Researcher: The target is a bacterial nucleotidyltransferase domain-containing protein: MYGLLDKDLEYILKGLSKFLQIEKALIFGSRAIGNYKKGSDIDLTIVGSEINDNILRELYDYLNEVCPIPYFFDLLHYENISNEKLKKHIDDYGKIIYNR

The starting minibinder is: PSFGEKILKYLKYALNRVRSIREQYPFDEEILKMYEKLVENIKKRIEEVEKLLGKLSDKELEKIKSENRAEMKKFFEKVREYNAEEEEKEKKQ

Backbone model:
């Protein structure tokens, strides 16, 4: 499943669950399609109208500097995405990994 | 905090993270050797930045961070590959 083990997912969900403002999270990008394994970054978007810059920074730091899993992450706030093609890509191919 | 202090904090977190991964994921012999070398190298980077705090240029500090991240990325890739293979084998049992 996009290179995520059950234990990897547990650590990601732990970080997400710390913030009530995060309503949903999806993996997207080339790994959501399953055909590009070049880097190892996980493309993650979080959904929630009340998500602010402090929450994004805290989650990013947890995922990329603290979380004890062998991955780096690209993190986006869904509501802040202005590129409609990217938003549609997430809508069409994104894999939901978390619902509050 | 200064850029040197920020890089020092980054390196200390990196060391803790690598050690935590060792505790959470099985390693084969190749990954264990990579782990031991990576831990040694991060410790050396910490010592260098601490000893030369205030004397390293921003360019030198950025190089230290970049090299550390690249080494960690290679280690991460091996851990993921091995553990994905082991997970697949367990599902076939």

Modeller: Every structure and binding effect here is computed, not measured.

Researcher: Can I21M, in the binder's first helix, be regarded as beneficial for engaging the target?

Modeller: No, it is predicted to be detrimental. I21 rests against target P68, I69 and P70, whereas the methionine variant cannot be placed reliably. A compact, branched side chain may suit that surface better than a long, flexible one. The starting design remains the running best.

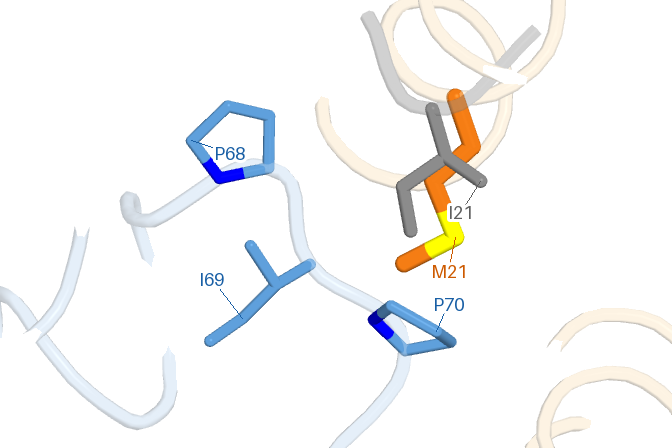
I21M beside target P68, I69 and P70, with the old side chain gray, the new one orange and target residues blue. These views use one predicted model apiece and draw its polar contacts as dashes; only those that persist from model to model count as bonds in the text.

Researcher: Would R17S, in the same helix, count as affinity-maturing?

Modeller: No, it erodes predicted affinity. R17 hydrogen-bonds to the target backbone at L63, N64, C67, I69 and Y71. With serine, the binding geometry is uncertain; it is probably too short to replace arginine's spread of donors.

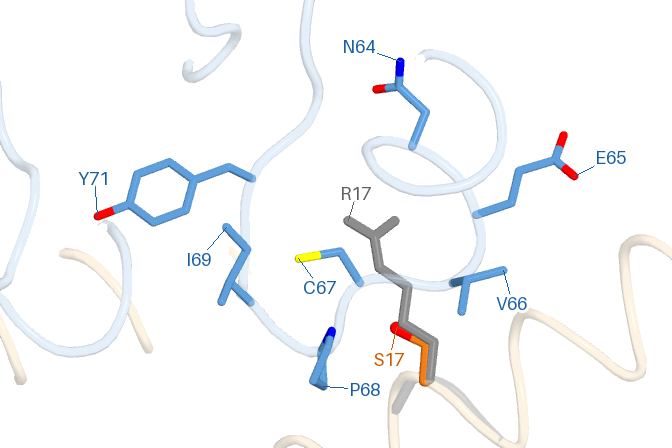
R17S laid onto the earlier design's pose, with target N64, C67, I69 and Y71.

Researcher: Is the R80Q variant, altered in helix 3, stronger or weaker than the running best?

Modeller: Far stronger in the prediction, so it becomes the running best. R80 lies against target P70 and Y71. Glutamine keeps the Y71 contact and hydrogen-bonds to target R31 and the P70 backbone, while binder K73 gains a salt bridge to target D41. A neutral amide plausibly fits better than a positive charge near R31.

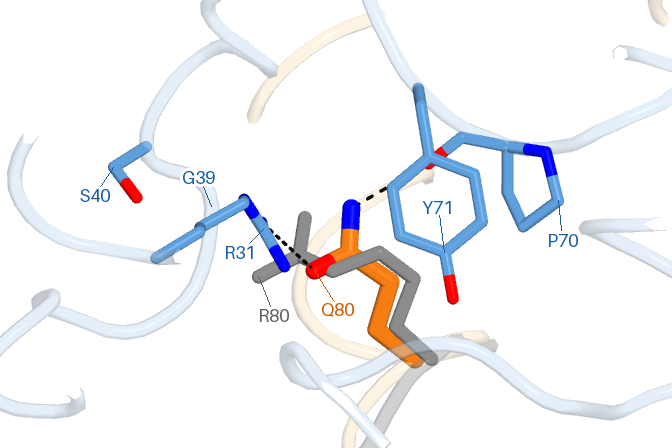
R80Q with target R31, P70 and Y71.

Researcher: Is the binder worse after F76W, also in helix 3?

Modeller: Yes, it is predicted to bind far worse. F76 sits against target P70, Y71 and F72, and tryptophan leaves no trustworthy arrangement. Its larger ring may not fit.

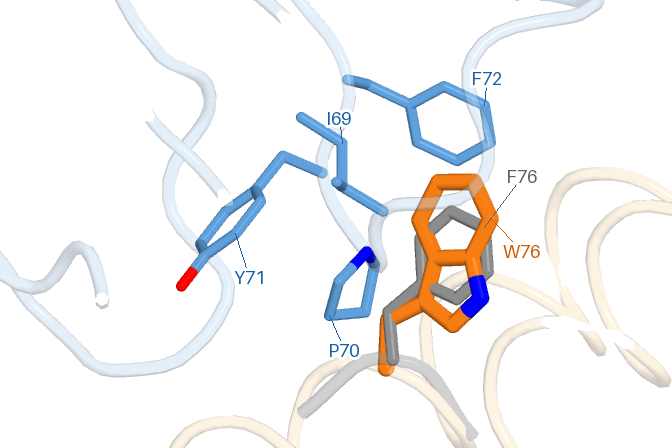
F76W with target I69, P70, Y71 and F72.

Researcher: Does the F76A variant bind more tightly than the running best?

Modeller: No, far less tightly, as modelled. Alanine keeps target P70 but loses Y71 and F72, and nearby contacts shift, with binder R17 now touching F72. Taken with tryptophan, this suggests a site sized for phenylalanine.

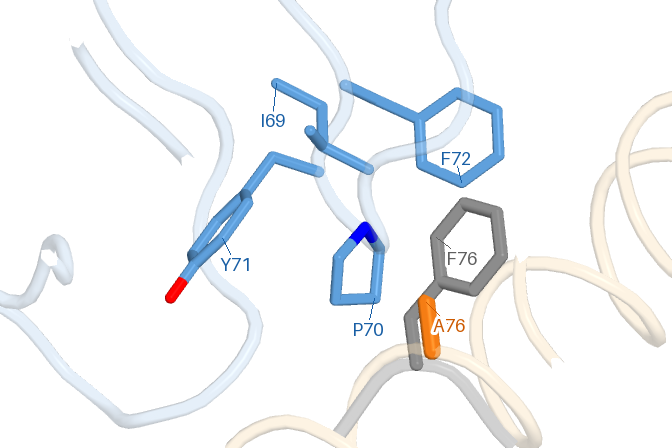
F76A with target I69, P70, Y71 and F72.

Researcher: Is K37E, in helix 2, bad news for binding?

Modeller: Neither good nor bad, by the prediction. Neither side chain makes lasting contact with the target, which probably explains why reversing the charge matters so little. The running best keeps K37.

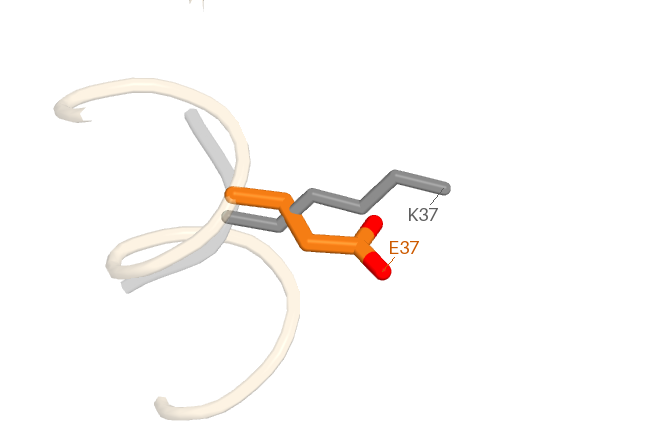
K37E, with no target residue near enough to draw.

Researcher: Can I21L in helix 1 be regarded as beneficial?

Modeller: No, it is computed to be detrimental. Leucine meets target P68, I69 and P70 just as isoleucine does, so the contacts don't explain it. As with methionine, losing the branch near the backbone may matter.

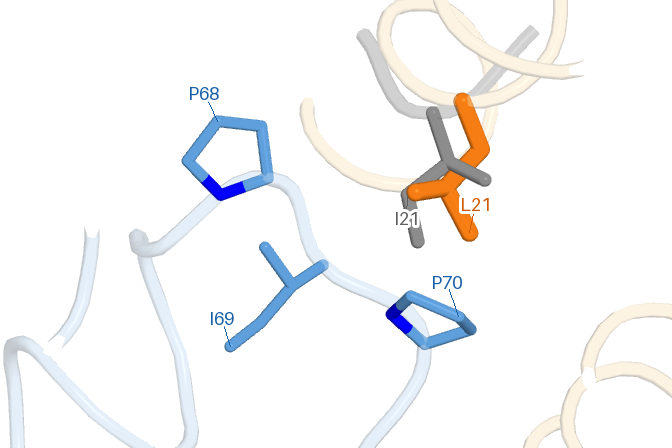
I21L with target P68, I69 and P70.

Researcher: Would Y25F, in the loop after helix 1, mature affinity?

Modeller: No, expected affinity falls. Y25 hydrogen-bonds to target D8 and nestles among L5, K7, I69 and P70. Phenylalanine holds none of these steadily, suggesting that the hydroxyl anchors the whole ring.

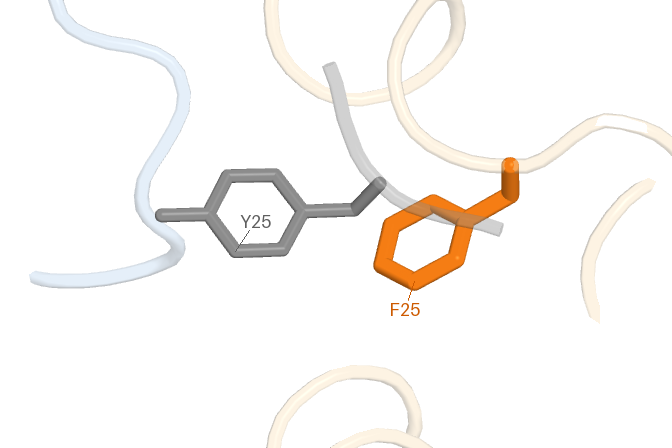
Y25F, with the old binder laid onto the new pose and no target residue near enough to draw.

Researcher: Which describes the R17I variant in helix 1, a stronger binder or a weaker one?

Modeller: A far weaker one, as predicted. Arginine bonds to the target backbone and lies along N64, E65 and V66. Isoleucine's side chain cannot donate hydrogen bonds, which may be why no dependable complex emerges.

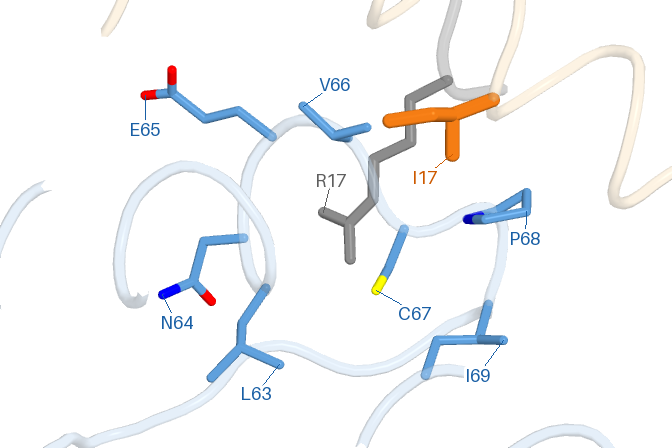
R17I with the target stretch from L63 to I69.

Researcher: Is the binder worse after Q80M in helix 3?

Modeller: Yes, modelled binding is far worse, and its placement becomes uncertain. Methionine is about glutamine's size but lacks the amide that bonds to target R31 and the P70 backbone, so polarity seems important here.

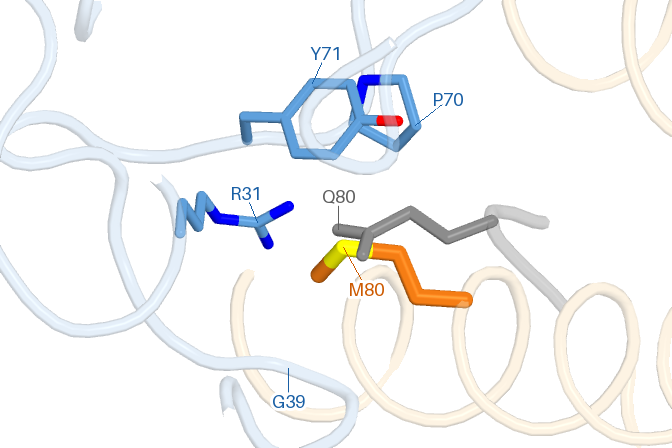
Q80M with target R31, G39, P70 and Y71.

Researcher: Does E77D, in the same helix, make binding tighter?

Modeller: No, it is predicted to loosen it. E77 leans on target G39, which the shorter aspartate scarcely reaches. Binder Q80 also loses its bond to target R31 while gaining contact with P70. With the charge unchanged, reach is the likelier cause.

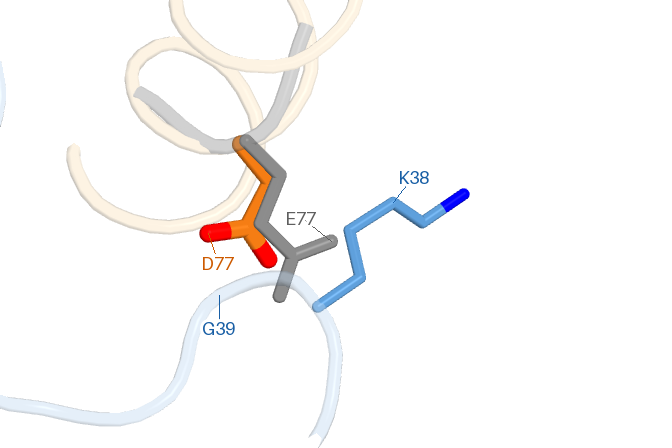
E77D with target K38 and G39.

Researcher: Is R69N, earlier in helix 3, bad news for binding?

Modeller: Yes, the prediction is bad news. Arginine's long side chain lies against target F72, while asparagine only grazes it, presumably leaving more of the ring exposed.

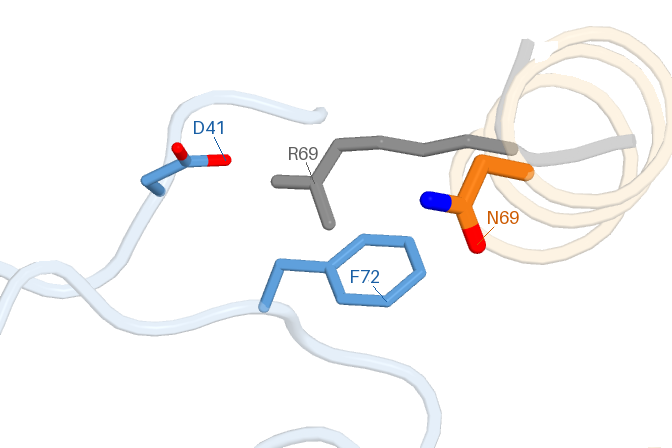
R69N with target D41 and F72.

Researcher: Can Q24Y, at the end of helix 1, be considered beneficial?

Modeller: No, it is detrimental to computed binding. Q24 hydrogen-bonds to target Y11 and touches both Y11 and P68. Tyrosine retains only the bond between the binder's backbone and target K7; its ring may be too bulky to settle there.

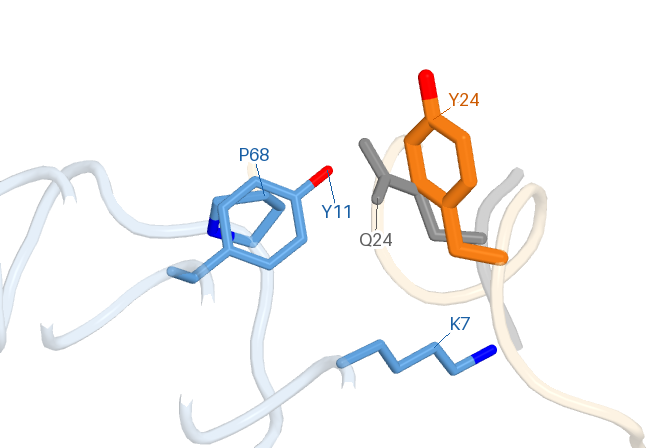
Q24Y with target K7, Y11 and P68.

Researcher: Would Q24L be an affinity-maturing mutation?

Modeller: Yes, it raises predicted affinity and joins R80Q in the running best. Leucine gives up the hydrogen bond to target Y11 but keeps the backbone bond to K7 and the packing against Y11 and P68. A medium-sized nonpolar side chain probably complements those rings better.

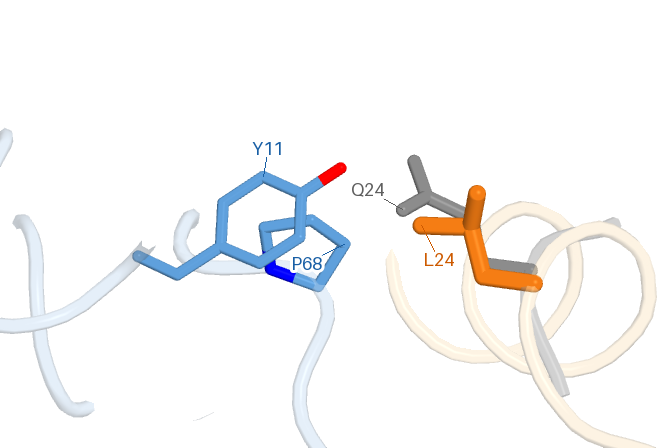
Q24L with target Y11 and P68.

Researcher: Does A84L, in helix 3, give a stronger binder or a weaker one?

Modeller: A stronger one, as modelled, and it is carried forward too. Alanine has no stable partner, whereas leucine reaches target G3, L4 and L5, likely burying more nonpolar surface. Binder R17 gains contact with target V66. Binder Q80 gains packing against target P70 and loses its bond to R31, so that bond appears dispensable.

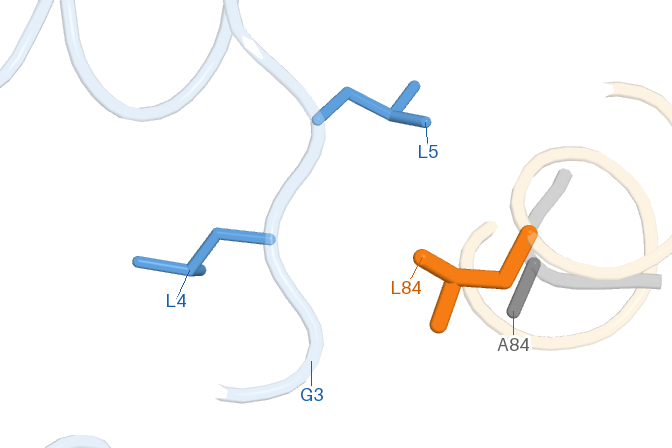
A84L with target G3, L4 and L5.

Researcher: Is the binder worse after L24F in helix 1?

Modeller: Yes, it is expected to bind worse. Phenylalanine keeps target P68 and the backbone bond to K7 but loses Y11. As with tyrosine, an aromatic ring seems a poor shape for this spot.

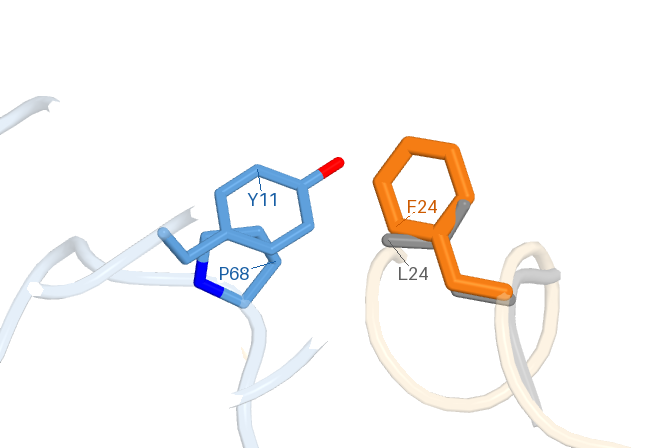
L24F with target Y11 and P68.

Researcher: Does R17S, now in helix 1 of this running best, tighten binding?

Modeller: No, predicted binding is far looser. Of arginine's bonds to the target backbone, serine retains only that to C67, and the packing along N64, E65 and V66 disappears. The gains elsewhere apparently cannot compensate.

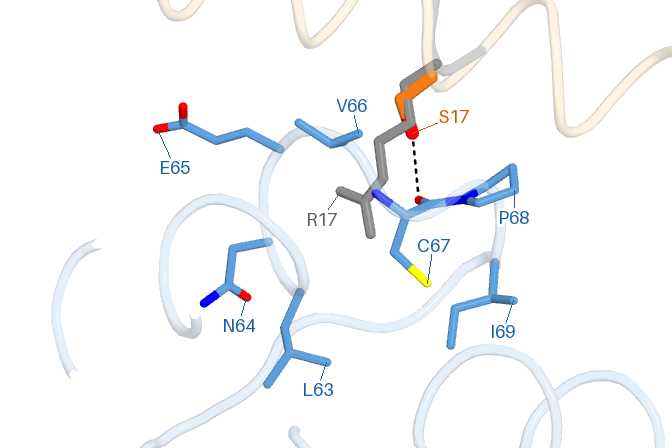
R17S with the target stretch from L63 to I69.

Researcher: Is Q80L in helix 3 bad news for binding?

Modeller: Yes, very bad news in the prediction. Leucine still touches target P70 and Y71 but cannot bond to the P70 backbone. Among other shifts, binder L24 loses target Y11 and binder Y25 loses target I69. Since arginine and methionine also fare far worse than glutamine, a well-placed amide probably matters more than packing here.

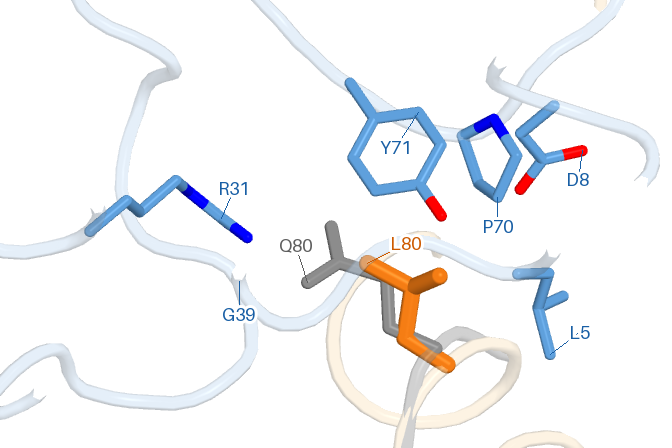
Q80L with target R31, G39, P70 and Y71.

Researcher: Which design is best overall?

Modeller: The one carrying R80Q, Q24L and A84L, which has a confidently modelled interface and is predicted to bind far better than the start: PSFGEKILKYLKYALNRVRSIRELYPFDEEILKMYEKLVENIKKRIEEVEKLLGKLSDKELEKIKSENRAEMKKFFEKVQEYNLEEEEKEKKQ

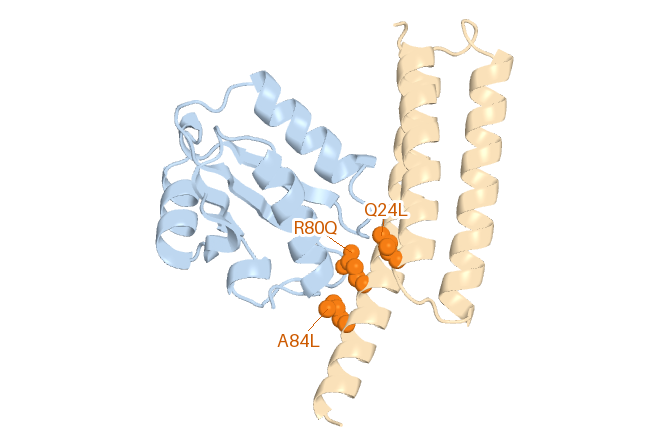
The whole final complex, with the target pale blue, the binder pale orange and the side chains from Q24L, R80Q and A84L as orange spheres.

Researcher: What does this target want from a binder?

Modeller: The predictions favor helices 1 and 3 gripping the target stretch from L63 to F72, with hydrogen bonds to its backbone and close packing around its prolines. The binder positions that matter most are arginine at 17 and glutamine at 80 for the backbone bonds, and phenylalanine at 76 against target P70, Y71 and F72.

Around them, the predictions favor isoleucine at 21, tyrosine at 25 to bond with target D8, leucine at 24 against target Y11 and P68, and leucine at 84 to reach target G3, L4 and L5. Binder R69 and E77 do better than the shorter replacements tried, while a charge reversal at 37 makes little difference.

They disfavor short or nonpolar replacements at 17, arginine or nonpolar side chains at 80, aromatic rings at 24, and enlarging or removing the ring at 76. Even mutations as conservative as I21L, Y25F and E77D cost predicted affinity.